A protein surface that mixes nonpolar side chains with charged and polar groups poses a chemical problem: a binder must cover the former without stripping water from the latter and leaving them unpaired. The target here, a bacteriophage recombination protein from Gammaproteobacteria (possibly one domain of it), offered such a surface. No measurements entered this account, and every structure and outcome was predicted.

Target sequence: MSTALATLAGKLAERVGMDSVDPQELITTLRQTAFKGDASDAQFIALLIVANQYGLNPWTKEIYAFPDKQNGIVPVVGVDGWSRIINENQPV

Starting minibinder, 91 residues: SNITVRDVIRLLEDVIRALREAPPDDDSRIIRALEDLLSAAQELVRSERNPRIRDTLEEAILLVMGFLSDGKVRDSGFVIDLLIQQFRGFL

Predicted structure:
Amino acid sequence: MSTALATLAGKLAERVGMDSVDPQELITTLRQTAFKGDASDAQFIALLIVANQYGLNPWTKEIYAFPDKQNGIVPVVGVDGWSRIINENQPV
Amino acid sequence: SNITVRDVIRLLEDVIRALREAPPDDDSRIIRALEDLLSAAQELVRSERNPRIRDTLEEAILLVMGFLSDGKVRDSGFVIDLLIQQFRGFL
């Protein structure tokens, strides 16, 4: 799981502009900021999958999660995440 | 050589059924379902030309290998459901 977590975090980091950050700092920061509560590796992976679906940055709290039963998550889009969604989807 | 996205979805659904139905003290059905899924995803990724499908297959391979390696196969259900949704989006 730690290899899968590092690989997925690295791919998302490149997408959201965090690719200059050391990979170990990405994982450490993710564990500190991504959840309101303790989480399993499966739950961190689920958040990375959902974050990638929305193109949102979990390191800047554009998206975060609560742990849920059965190793699930309840993802929440933060204020900055909504700002990115609105700005990127405005018609011109 | 003829594995399809629909076959991968079917195998992902087999993992969900194994998780639901396997006795709590016996992971063997779940492990077999994950191994069958892994084999199919590895086969399809060799021939798949669509880069979005290839990326999703590589993600699935990585995650399934991780669950099998750590022996935490009973933790996989939510992630497997997310993968089902992703693959269904290609149909």
């Amino acid at each position: 799981m730690s290899t899968a977590l590092a690989t997925l975090a690295g791919k998302l980091a490149e997408r959201v502009g965090m690719d200059s950050v050391d990979p170990q700092e990405l994982i450490t920061t993710l564990r500190q900021t991504a959840f309101k509560g303790d989480a399993s590796d499966a739950q961190f992976i689920a958040l990375l999958i959902v974050a990638n679906q929305y193109g949102l940055n979990p390191w800047t709290k554009e998206i975060y999660a609560f742990p849920d039963k059965q190793n699930g998550i309840v993802p929440v889009v933060g204020v900055d995440g909504w700002s990115r969604i609105i700005n990127e989807n405005q018609p011109v | 050589s003829n594995i399809t996205v629909r076959d991968v979805i079917r195998l992902l659904e087999d993992v969900i059924r194994a998780l639901r139905e396997a006795p709590p003290d016996d992971d063997s059905r779940i492990i077999r379902a994950l191994e069958d899924l892994l084999s199919a995803a590895q086969e399809l990724v060799r021939s798949e030309r669509n880069p979005r499908i290839r990326d999703t297959l590589e993600e699935a391979i990585l995650l399934v290998m991780g669950f099998l390696s750590d022996g935490k196969v009973r933790d996989s259900g939510f992630v497997i459901d997310l993968l089902i949704q992703q693959f269904r989006g290609f149909l």

The binder met the mostly helical site with its helices 3 (including positions 55 to 70) and 4 (including 75 to 86). Each trial was made on the running best and compared with it.

Trial 1 was L62I+Q86S. Binder L62 had rested on target A4 and T7, while Q86 grazed target I49 and Q53. Predicted binding was weaker, and no reliable pose emerged. Isoleucine branches closer to the backbone and may have fitted less well, but the swaps were not tested separately.

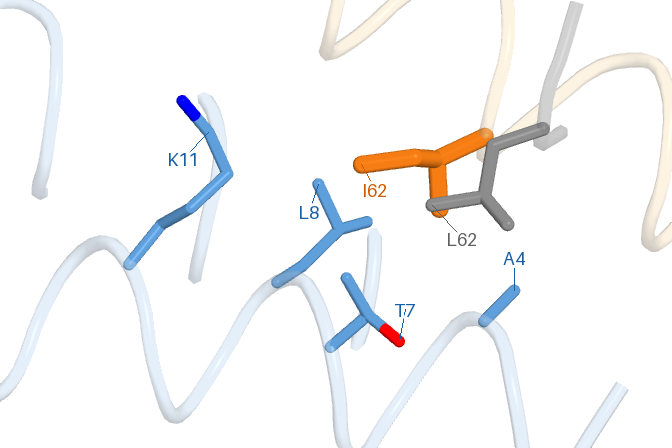
L62I is shown with the old side chain in gray, the new one in orange and target A4, T7, L8 and K11 in blue. Dashes in these pictures mark polar contacts in a single prediction; the text counts only contacts that most of the models share.

Trial 2 made E59D+S69E. Binder E59 had lain against target L8, and S69 had no steady partner. The pair was computed to be highly favorable and became the running best. D59 kept the L8 contact and formed salt bridges with target K11 and R15, E69 reached target S2, and binder E58 also paired with K11. Better charge matching probably contributed.

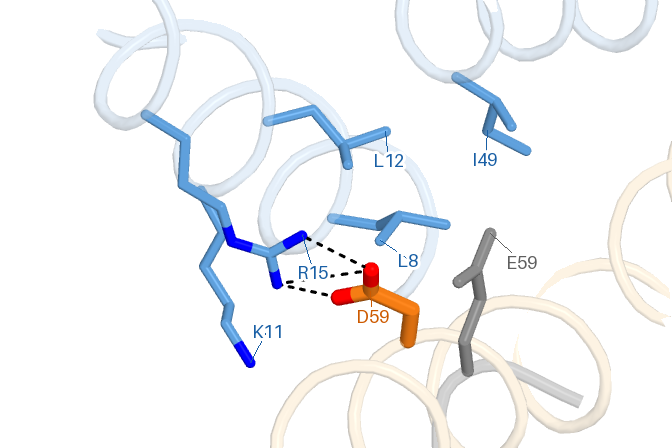
E59D is shown beside target L8, K11 and R15.

Trial 3 tried E58Q+G66L. Binder E58 had paired with target K11, and G66 had sat just within reach of target S2, A4 and L5. The swaps were predicted to destabilize the complex greatly, leaving its geometry uncertain. Lost charge at 58 or crowding at 66 could have been responsible.

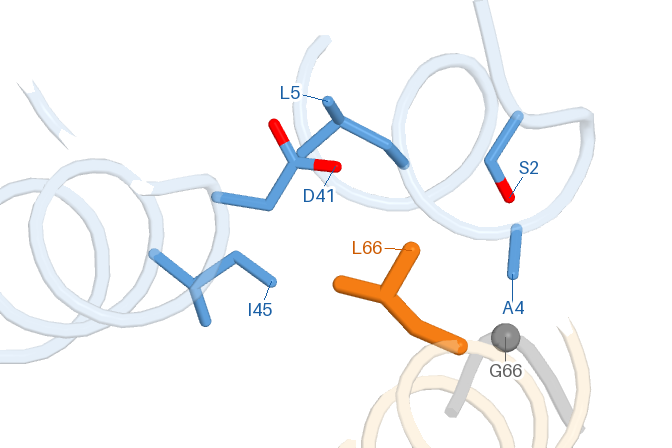
G66L is shown near target S2, A4, L5 and I45.

Trial 4, E58D+V79I, altered the same partner of target K11 along with binder V79, which had touched target I45, A46 and I49. Predicted binding was much weaker. D58 lost the salt bridge, I79 met target A42 instead of A46, and binder D59 let go of target L8 and R15. Although binder D55 picked up K11, the shorter acid at 58 apparently could not reach it.

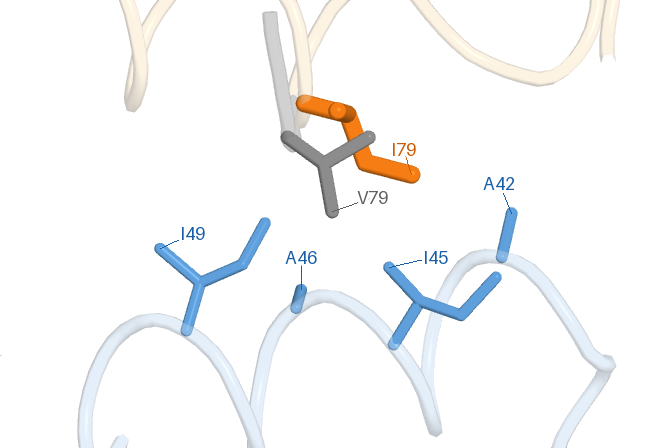
V79I is shown among target A42, I45, A46 and I49.

In trial 5, D59W+V79K replaced the binder's acid beside target L8, K11 and R15 and its valine on target I45, A46 and I49. This was expected to hurt badly, and the binder could not be placed with confidence. Plausibly, tryptophan gave up the charge pairing while lysine brought a charge onto a nonpolar patch.

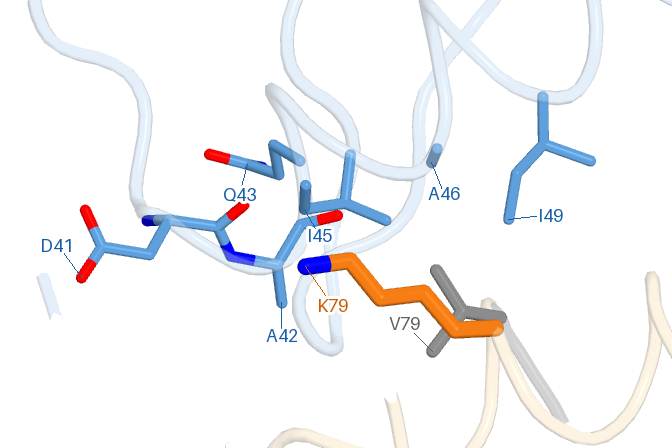
V79K is laid onto the earlier design's pose, near target I45, A46 and I49.

Trial 6 introduced L63D+L82W. Binder L63 had contacted target L8, and L82 had nestled against target A46, I49 and V50. The combination was computed to be very unfavorable, with no dependable pose. A partly buried carboxylate or an oversized ring may have been the cause.

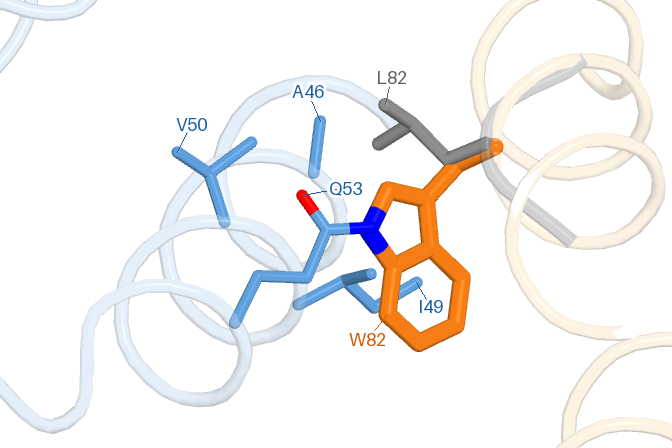
L82W is overlaid on the earlier design's pose, beside target A46, I49, V50 and Q53.

Trial 7, E58D+E69D, shortened the binder glutamates that had reached target K11 and S2, respectively. It was expected to reduce affinity sharply. The binder shifted, neither new aspartate held a steady contact, and D59 again lost target L8 and R15. Since charge was unchanged, side-chain length probably mattered at one or both positions.

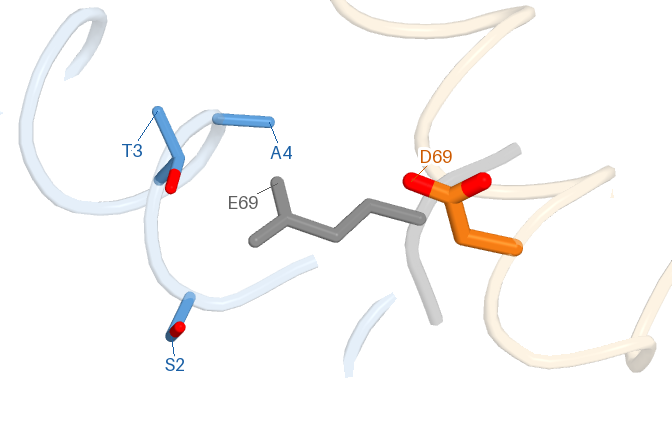
E69D is shown next to target S2, T3 and A4.

Trial 8 was L63V+Q86H. Binder L63 had leaned on target L8, while Q86 only brushed target I49 and Q53. Predicted binding came out weaker. H86 hydrogen-bonded to Q53, but V63 scarcely reached the target, and the binder's D59 and E69 lost target R15 and S2, respectively. The losses seemingly outweighed the new contacts.

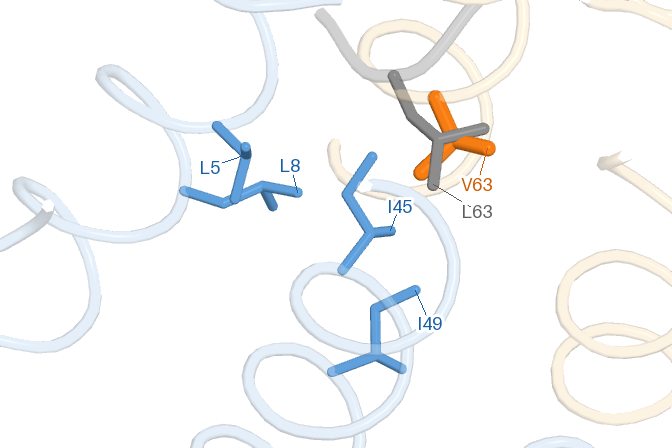
L63V is shown with target L5, L8, I45 and I49.

Trial 9 made E58L+K72T. Binder E58 had formed its salt bridge with target K11, and K72, in a loop, had skimmed target D41. A large destabilization of the complex was predicted, and no clear pose was found. Leucine cannot pair with lysine, a likely cost that fitted the other trials at 58, though each included a second swap.

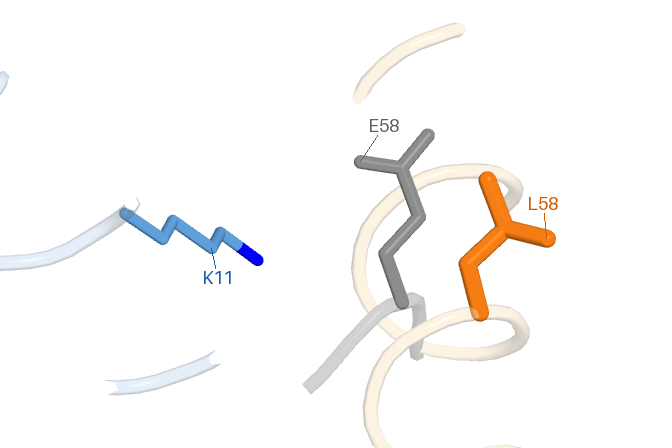
E58L is shown beside target K11.

Trial 10 tested D59Y+M65V. Binder D59 had engaged target L8, K11 and R15, whereas M65 had hardly met target A4. The swaps were computed to be strongly unfavorable and gave no trustworthy pose. Removing an acid from beside the basic residues was a likely reason, although valine also suits helices less well than methionine.

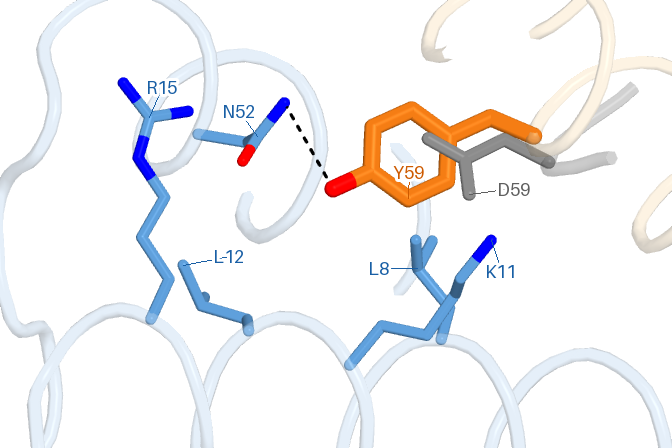
D59Y is shown among target L8, K11, R15 and N52.

Trial 11 combined L63S+G66T. Binder L63 had touched target L8, and G66 had made only glancing contact with target S2, A4 and L5. This pair was expected to enhance affinity and was carried forward. S63 made little contact, but T66 hydrogen-bonded to the backbone of L5 and rested on target I45. Binder D55 gained salt bridges to target K11 and R15, taking over R15 from D59. Threonine may have filled the gap with less bulk than the leucine of trial 3, while adding a hydroxyl.

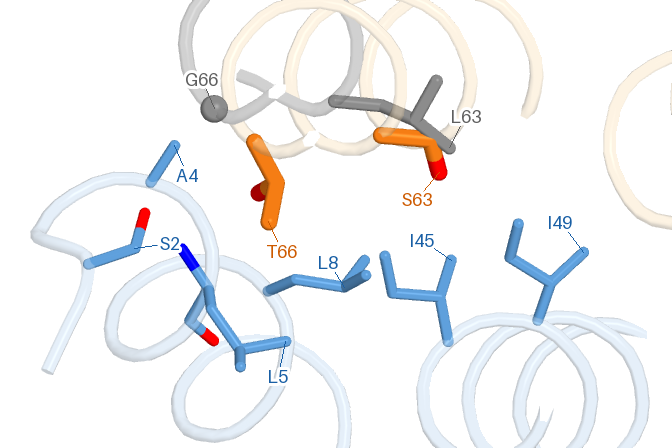
G66T and L63S are shown with target L5, L8, I45 and I49.

Trial 12 was D55N+Q86I. By then binder D55 paired with target K11 and R15 and hydrogen-bonded to target N52, while Q86 hydrogen-bonded to target Q53. Predicted binding was far weaker, and the binder's placement became uncertain. Asparagine lacks the charge and isoleucine the polar group, so either swap could have done the damage.

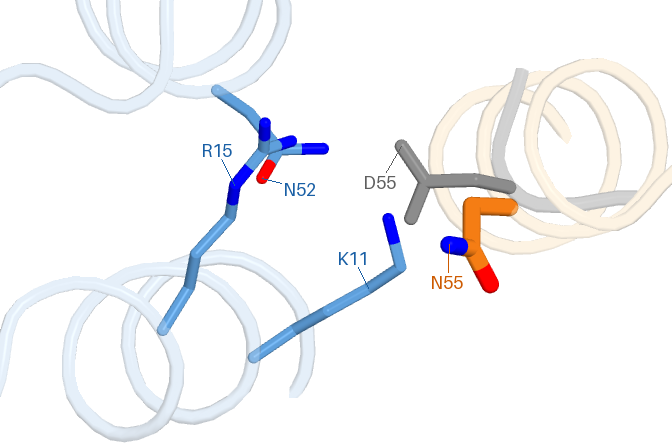
D55N is laid onto the earlier design's pose, near target K11, R15 and N52.

Trial 13 introduced D59L+V79E. Binder D59 had contacted target K11, I49 and N52, and V79 had covered target I45 and A46. The swaps were expected to hurt considerably. In a shifted pose, L59 lay among target L8, L12, L48, I49 and N52, and E79 against A46 and I49. The added packing apparently could not repay a lost salt bridge and a charge on a nonpolar surface.

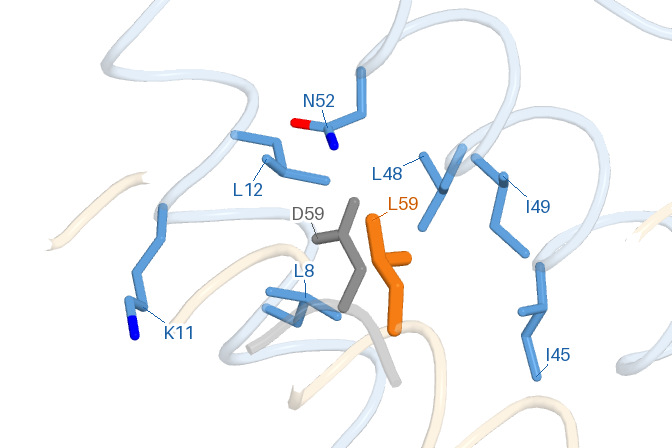
D59L is shown among target L8, K11, L12, L48 and I49.

Trial 14 tried F78I+Q86I. Binder F78 had lain on target A46 and the strand residues G72 and I73, and Q86 had bonded to target Q53. Expected affinity was greatly reduced. I78 touched target A42, Q43 and G72 but not I73, I86 met Q53 without a hydrogen bond, and binder D75 lost target N71. Loss of the flat ring, the amide or both probably lay behind this.

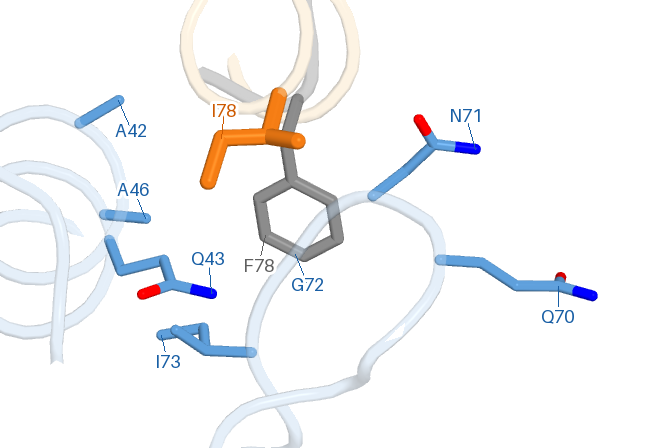
F78I is shown near target A42, Q43, A46, G72 and I73.

Trial 15 made D70T+F78H. Binder D70 had sat near the like charge of target D41, and F78 on target A46, G72 and I73. The pair was predicted to stabilize the complex and joined the running best. T70 only grazed the target, while H78 stayed on G72 and hydrogen-bonded to the I73 backbone. Binder E69 gained hydrogen bonds to the backbone of target T3 and A4. Eased repulsion and a ring able to hydrogen-bond may each have helped.

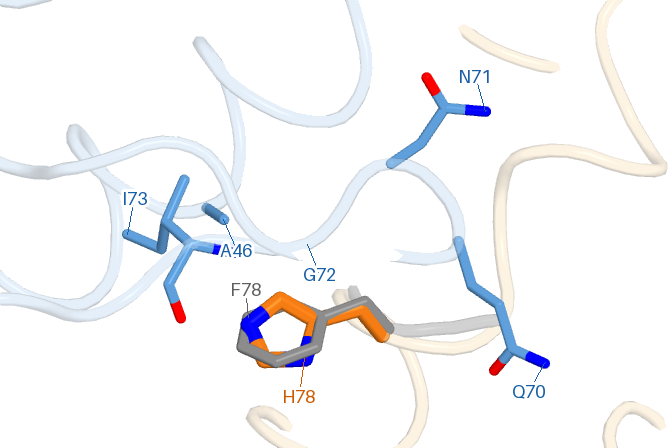
F78H is shown with target A46, N71, G72 and I73.

Trial 16 was E69L+D75N. Binder E69 had hydrogen-bonded to target S2, T3 and A4, and D75 to target N71. The result was computed to be highly unfavorable, with no settled pose. Exposed backbone NH groups at the start of a helix suit a carboxylate, so leucine probably left them unsatisfied, though D75N may have contributed.

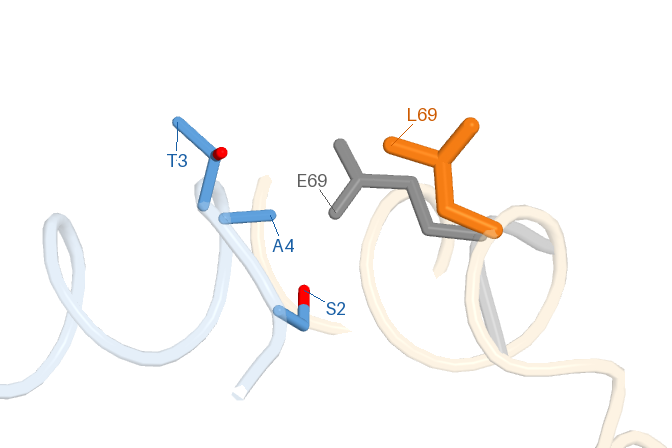
E69L is overlaid on the earlier design's pose, beside target S2, T3 and A4.

The best design overall came from trial 15 and carried E59D+L63S+G66T+S69E+D70T+F78H. Its predicted binding was much stronger than that of the start, and its interface was modelled with confidence.

Final sequence: SNITVRDVIRLLEDVIRALREAPPDDDSRIIRALEDLLSAAQELVRSERNPRIRDTLEDAILSVMTFLETGKVRDSGHVIDLLIQQFRGFL

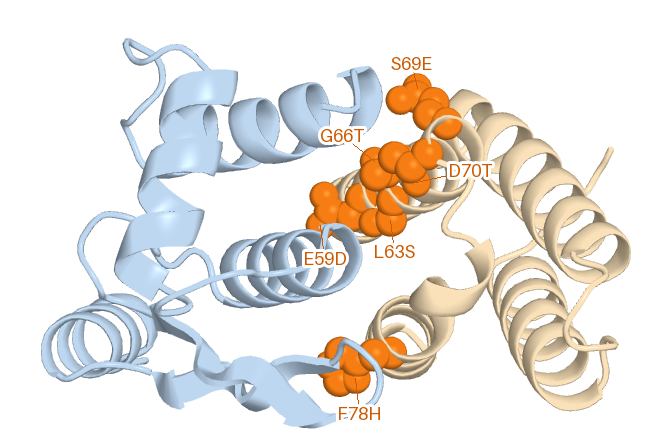
The whole final complex is shown with the target in pale blue, the binder in pale orange and the side chains that differ from the start as orange spheres.

Because swaps always came in pairs, the preferences at single positions remained inferences. On binder helix 3, the predictions favored acids facing target K11 and R15, namely aspartate at 55 and 59 and the longer glutamate at 58. They also favored leucine at 62 against target A4, T7 and L8, a compact hydrogen-bonding threonine at 66, and glutamate at 69 for the start of the target's first helix. Binder F67, never varied, covered target A42 and I45, and small neutral residues were accommodated at 63 and 70.

On binder helix 4, the predictions favored modest nonpolar side chains, V79 and L82, over the target patch of I45, A46, I49 and V50. Around these they favored hydrogen-bonding groups: D75 for target N71, H78 for the target I73 backbone and Q86 for target Q53. They argued against neutralizing the acids at 55, 58, 59 and 69, shortening the glutamates, placing charge at 79, putting bulky side chains at 66 or 82, and using isoleucine at 62, 78, 79 or 86.